# A minibinder against a bacterial transcriptional regulator

The starting design was a helical minibinder of 63 residues, set against a bacterial transcriptional regulator or one domain of it. Both the structures and the changes in binding described here were computed by a model rather than measured.

Target: MSDTRTKILDVAEHLTQLKGFNGFSYLDLADAIGIKNSSIHYHFKAKADLALALVERVHEVQSTALDAFDNTLDTPQQRLQAVADSFQAYIQDEKFCLCGMMAAELQSVSPAVRSHLTLYFKDLQAWLTKQFVAMGETDAQNRALRFVSTAEGSLLLARLEGDPQIVGQALKSFIHG

Starting design: MSIEEFLKRREKYEKLQKELIKKAKKKGKDERAFRVIENLGLYFLNRGMSDEKLKKILEKIID

Modelled complex:
Amino acid sequence: MSDTRTKILDVAEHLTQLKGFNGFSYLDLADAIGIKNSSIHYHFKAKADLALALVERVHEVQSTALDAFDNTLDTPQQRLQAVADSFQAYIQDEKFCLCGMMAAELQSVSPAVRSHLTLYFKDLQAWLTKQFVAMGETDAQNRALRFVSTAEGSLLLARLEGDPQIVGQALKSFIHG
Amino acid sequence: MSIEEFLKRREKYEKLQKELIKKAKKKGKDERAFRVIENLGLYFLNRGMSDEKLKKILEKIID
Repeated sequence: MSDTRTKILDVAEHLTQLKGFNGFSYLDLADAIGIKNSSIHYHFKAKADLALALVERVHEVQSTALDAFDNTLDTPQQRLQAVADSFQAYIQDEKFCLCGMMAAELQSVSPAVRSHLTLYFKDLQAWLTKQFVAMGETDAQNRALRFVSTAEGSLLLARLEGDPQIVGQALKSFIHG
Repeated sequence: MSIEEFLKRREKYEKLQKELIKKAKKKGKDERAFRVIENLGLYFLNRGMSDEKLKKILEKIID
């Protein structure tokens, strides 16, 4: 059973992925959950506090998933494919990456949120660099940057067109040569 | 997906998560395995992975 704080985070993440963080209000959250607006404010005094909590949770969840890929998938190609699949999966519900969405809305995020967004993307790039090194790539760090850039960009285009194959097609050469 | 459908799916996942943590405890797994079950499930669930695929992935964690 999730507590109220967890329900707020779940619905806020869902809405951020659909509409952007600035696309909903605390009243929208309260209505969606069936609680009072004052209950939202009790858990998150300001919207900036909610944003920080969202990015912190998404960052921890990513770190756990990437570690699990290292421990359960035998090859770097399989691990890269798992990340590509996770980006492609967003398209079913017309969602976008929460951290990508907030990075696009950078003017409205606090310094603390900006710092965690930076950590989120730096940790992903470090993990990708490790995979490309294992594949024998001599320019692994730049290839990791291009992979992330392509994943976010292809997701944006795939979401717009309703075509999940765009993500897989855009990332194919990174995984298979 | 509507918010109502999303919340129903999250509730279903929470029940699955509790079952898997219970199984992991019986097999002598530690807090790291519990955190993996919780967070890996959220990673895929928030990205729209099917319930069938999600269950298969999480069950491999407790092997």

The binder's first helix lay along the target's N-terminal region, near D10, V11 and H14. Its second helix crossed a largely nonpolar patch formed by target V61, A65, A68 and F69, and reached S86 and Y90. Each mutant was built on the current lead and compared with it.

## The first helix and the loop after the second

The first edit was E14L. Binder E14 had hydrogen-bonded to target S2, including its backbone, while sitting close to the like charge of target D10. Predicted binding was much stronger, and this mutant became the current lead. L14 made no steady target contact, though binder R10 now packed on target K7 and binder L42 on target R57. Relief of repulsion from D10 probably outweighed the lost hydrogen bonds.

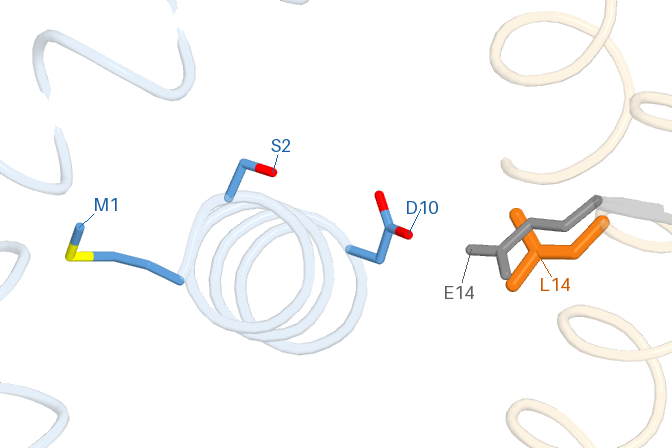
E14L beside target M1, S2 and D10, with the old side chain gray, the new one orange and target residues blue. These views use one predicted model apiece and draw its polar contacts as dashes; the text follows the consensus of the predictions, so the two can differ.

M49L changed a binder loop residue that rested on target S86. The edit was predicted to be harmless but no help, and was not kept. Leucine touched both S86 and A89, apparently an even trade for the similarly sized methionine.

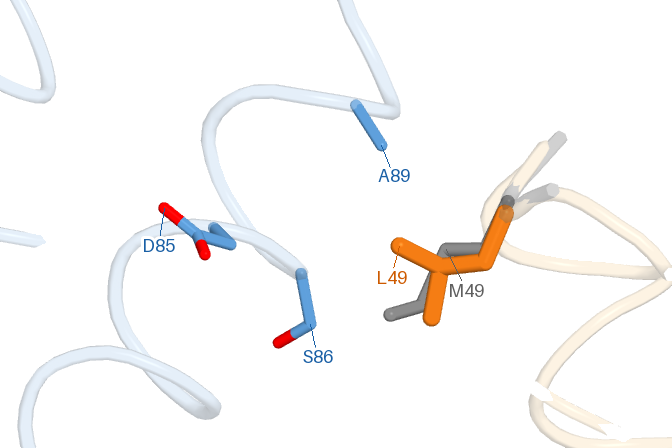
M49L with target D85, S86 and A89.

In the first helix, binder F6 lay across target D10, V11 and H14. F6V was predicted to weaken binding greatly. Valine kept only the H14 contact, which suggests that a short, branched side chain could not span the surface the ring had covered.

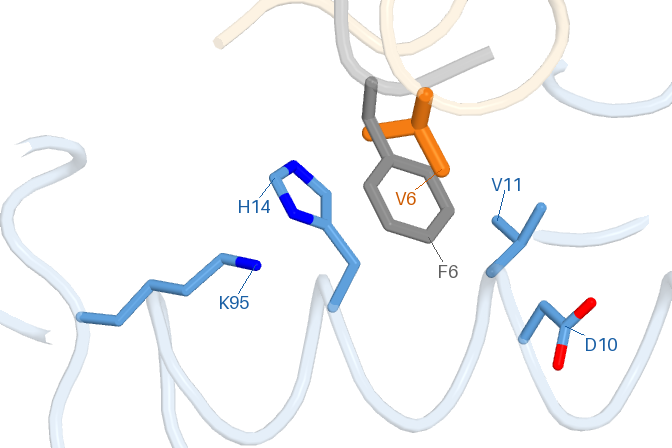
F6V with target D10, V11, H14 and K95.

S2T added a methyl group near the binder's N-terminus, where serine only grazed target H14. Predicted binding was essentially unchanged, and the lead stayed. Threonine also just brushed H14, so the extra carbon probably had little to pack against.

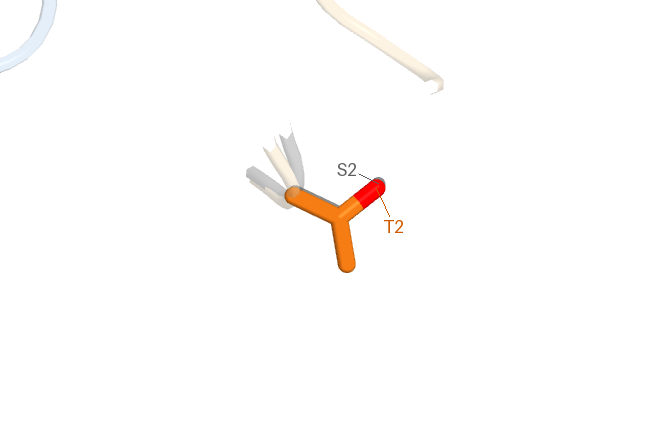
S2T, with no target residue close enough to be drawn.

## The second helix and its adjoining loop

Y43G removed a binder side chain that packed against target V61, A65, F69 and S86 and hydrogen-bonded to S86. The mutant was predicted to bind far more weakly. Glycine hardly reached V61, and binder L40 and L42 lost contact with target A68 and V61, respectively. The edit likely left the nonpolar patch uncovered, and glycine's flexibility may also have loosened the helix.

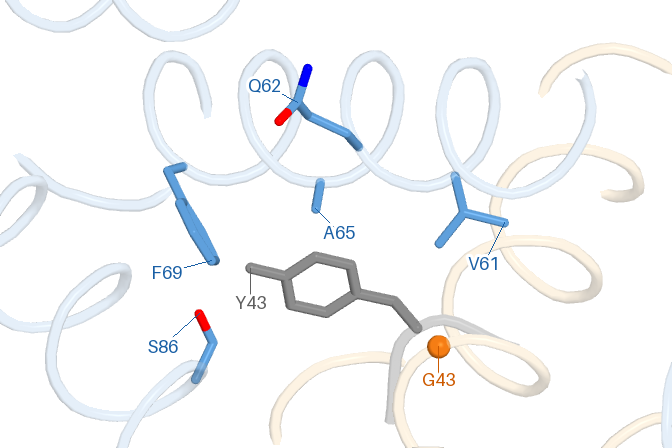
Y43G with target V61, Q62, A65, F69 and S86.

M49F put an aromatic ring in place of the binder methionine lying on target S86. This was predicted to be harmful. Phenylalanine touched S86 and A89, just as leucine had, so those contacts did not explain the difference. A rigid, bulky ring may fit this spot less well.

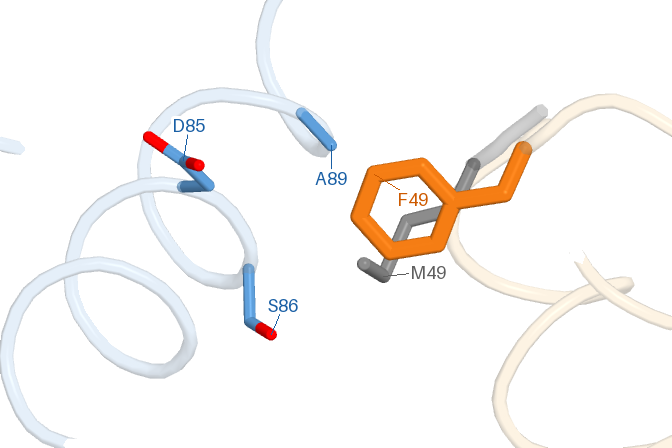
M49F with target D85, S86 and A89.

M49D swapped the same methionine, still on target S86, for a short acidic residue. Predicted binding held about level, and M49 was retained. Aspartate left S86, while its backbone hydrogen-bonded to target Q92. Nonpolar packing at this position therefore seemed dispensable.

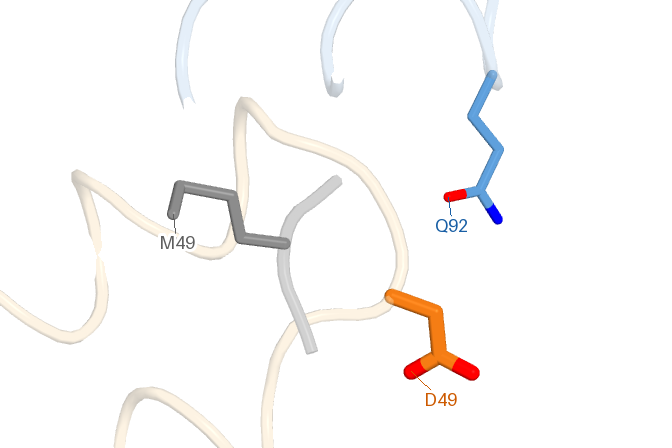
M49D with target Q92, the old binder laid onto the new pose.

## The first and third helices

Binder R10 formed a salt bridge with target D10 and packed along D10 and K7, despite sharing K7's positive charge. With R10I, predicted binding fell sharply. Isoleucine scarcely met D10, and binder F6 lost its contact with target V11. Arginine probably contributed both the charge to pair with D10 and the length to reach it.

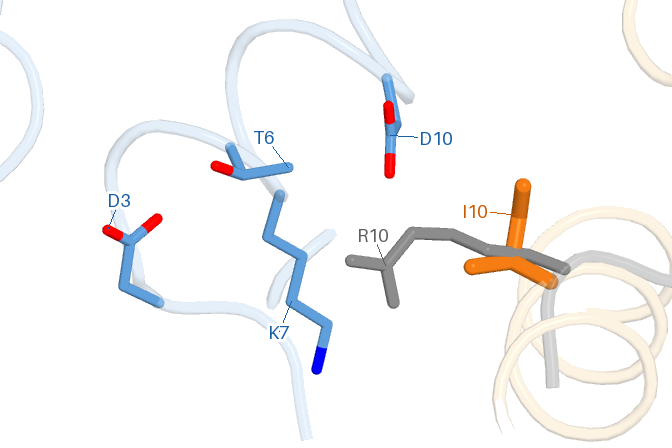
R10I with target D3, T6, K7 and D10.

I57Y enlarged a residue in the binder's third helix that sat against target F69. The edit was predicted to weaken binding. Tyrosine kept F69 and added target L73, but binder N39 lost its hydrogen bond to target E60, and binder I61 came off target T72. The larger ring may have nudged the helices out of place.

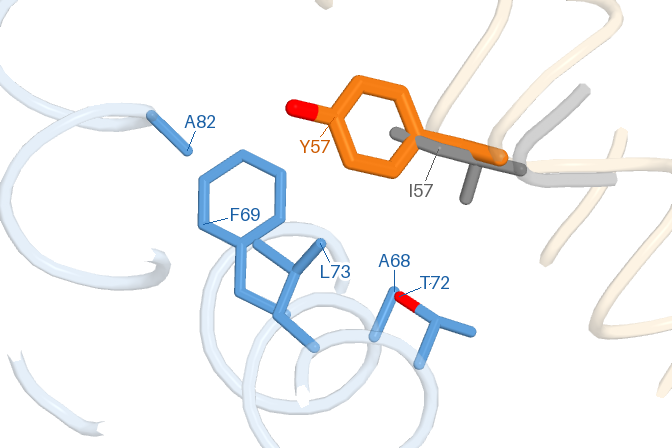
I57Y with target A68, F69, T72, L73 and A82.

L16I altered a residue in the binder's first helix that had no steady contact with the target. It was predicted to be helpful and joined E14L in the current lead. I16 stayed clear of the target too, but backbone hydrogen bonds appeared from binder M1 to target H14 and from binder R47 to target Y90. Both had also appeared with M49L without benefit, so the contacts left the gain unexplained. A shift in the binder's own packing is one possibility.

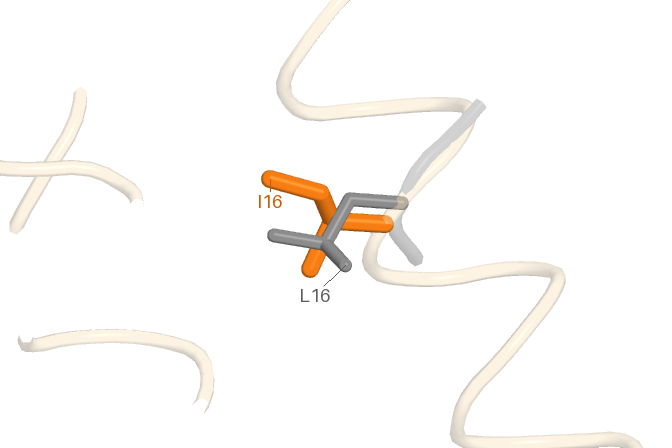
L16I, with no target residue near enough to be drawn.

I3V trimmed a binder side chain that lay on target L15 and A32. The predicted effect was neutral, and the edit was set aside. Valine held both contacts and added target V11, suggesting that either branched residue could cover this small nonpolar spot.

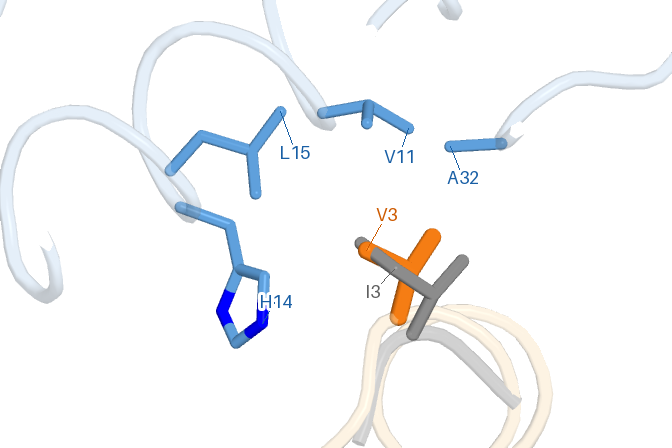
I3V with target V11, H14, L15 and A32.

F6L replaced the binder ring that spanned target D10, V11 and H14. Predicted binding was weaker, though the loss was smaller than with valine. Leucine kept V11 and H14 but missed D10. Across the three side chains tried here, broader coverage appeared to be favored.

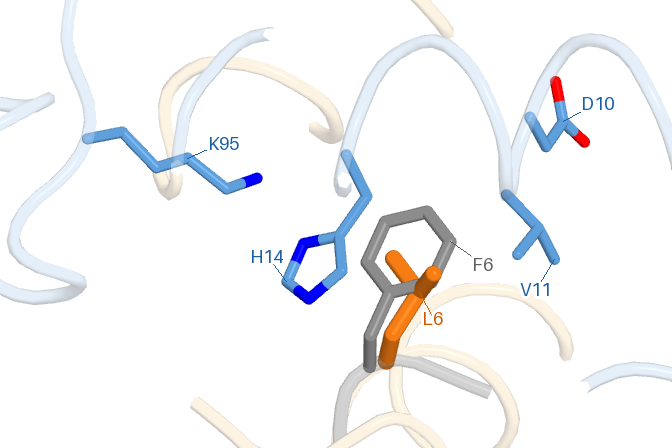
F6L with target D10, V11, H14 and K95.

## The second helix and the region around target D10

Y43F removed only the hydroxyl from the binder tyrosine, which in this lead touched target V61, Q62, A65, F69 and S86. The edit was predicted to be harmless, with no gain to carry forward. Phenylalanine gave up the S86 hydrogen bond and the F69 contact but kept the remaining packing. Set beside Y43G, this implied that the ring mattered much more than the hydroxyl.

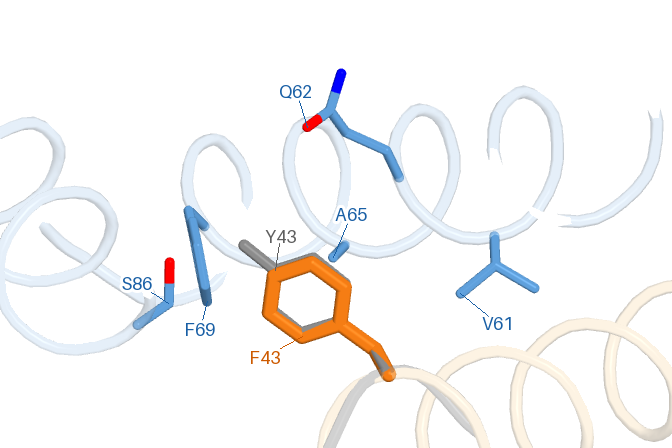
Y43F with target V61, Q62, A65, F69 and S86.

Binder L42 leaned on target R57 and V61. L42I left predicted binding about where it was, and the lead stood. Isoleucine met the same two residues, so the position of the branch seemed to matter little.

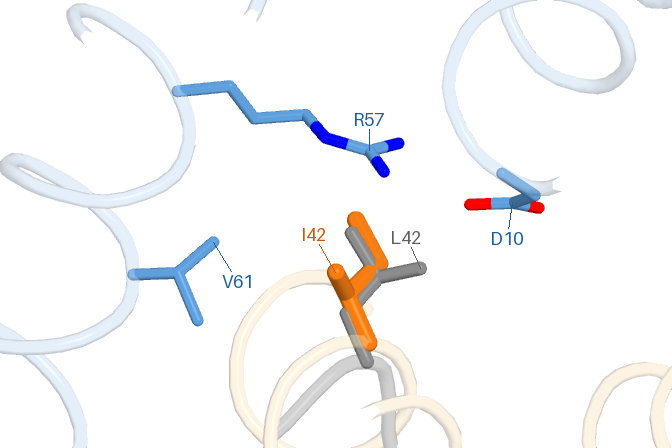
L42I with target D10, R57 and V61.

Y13R introduced a positive charge on the binder's first helix, where tyrosine had made no steady target contact. Binding was predicted to be much the same, and Y13 stayed. Arginine formed a salt bridge with target D10, but binder N46 lost its contacts with target E13, and binder R9 came near the like charge of target K95. These changes may have cancelled out, or D10 may have had little to gain from a partner beyond R10.

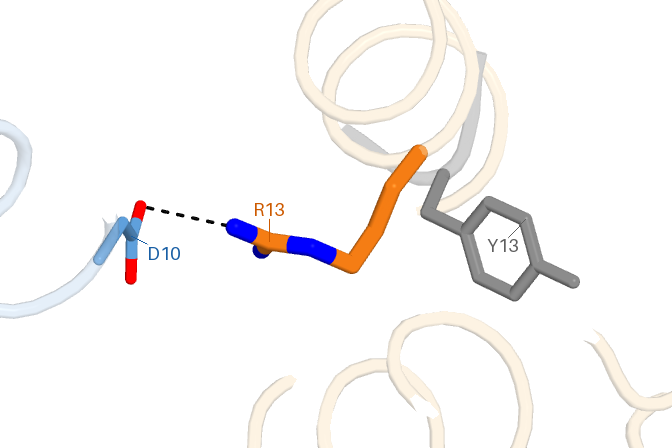
Y13R with target D10.

V36I lengthened a side chain in the binder's second helix that rested on target T64. It made no clear difference to predicted binding and was not adopted. Isoleucine still touched only T64, so its extra carbon apparently found no new surface.

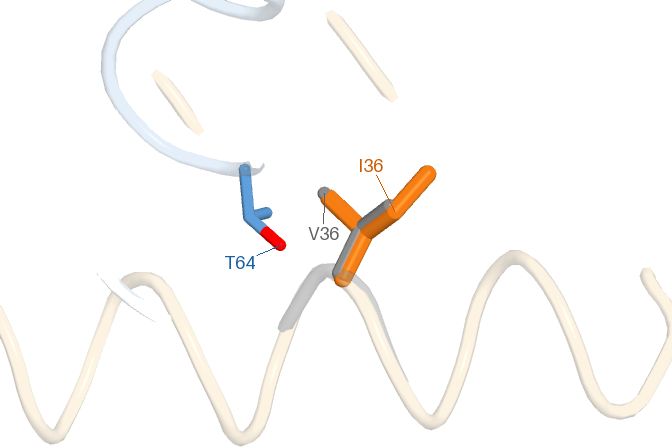
V36I with target T64.

## What the target favors

The best design overall carried E14L and L16I. Its modelled interface was confident, and it was predicted to bind much more strongly than the starting design.

Final design: MSIEEFLKRREKYLKIQKELIKKAKKKGKDERAFRVIENLGLYFLNRGMSDEKLKKILEKIID

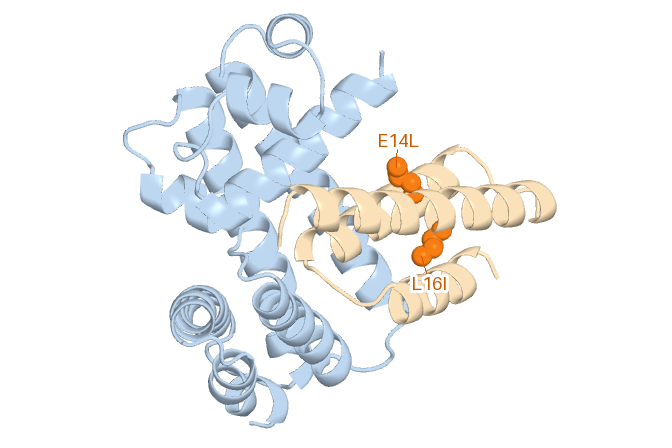
The final complex, with the target pale blue, the binder pale orange and the side chains that differ from the start as orange spheres.

The predictions favor three main anchors on the binder. Position 6 needs a broad side chain over target D10, V11 and H14, and phenylalanine was the best of those tried. Position 10 calls for a long, positive side chain such as arginine to pair with target D10. Position 43 needs bulk against target V61, A65 and S86, supplied about equally well by tyrosine or phenylalanine. Binder N39, N46 and R47 added polar contacts in the model, but their importance went untested.

The predictions also favor leucine over an acidic residue at binder position 14, near target D10, and isoleucine over leucine at 16. Conservative swaps were tolerated at positions 2, 3, 36 and 42. They argue against shrinking the anchors, placing phenylalanine at 49 or tyrosine at 57, and assuming that one more contact will strengthen binding.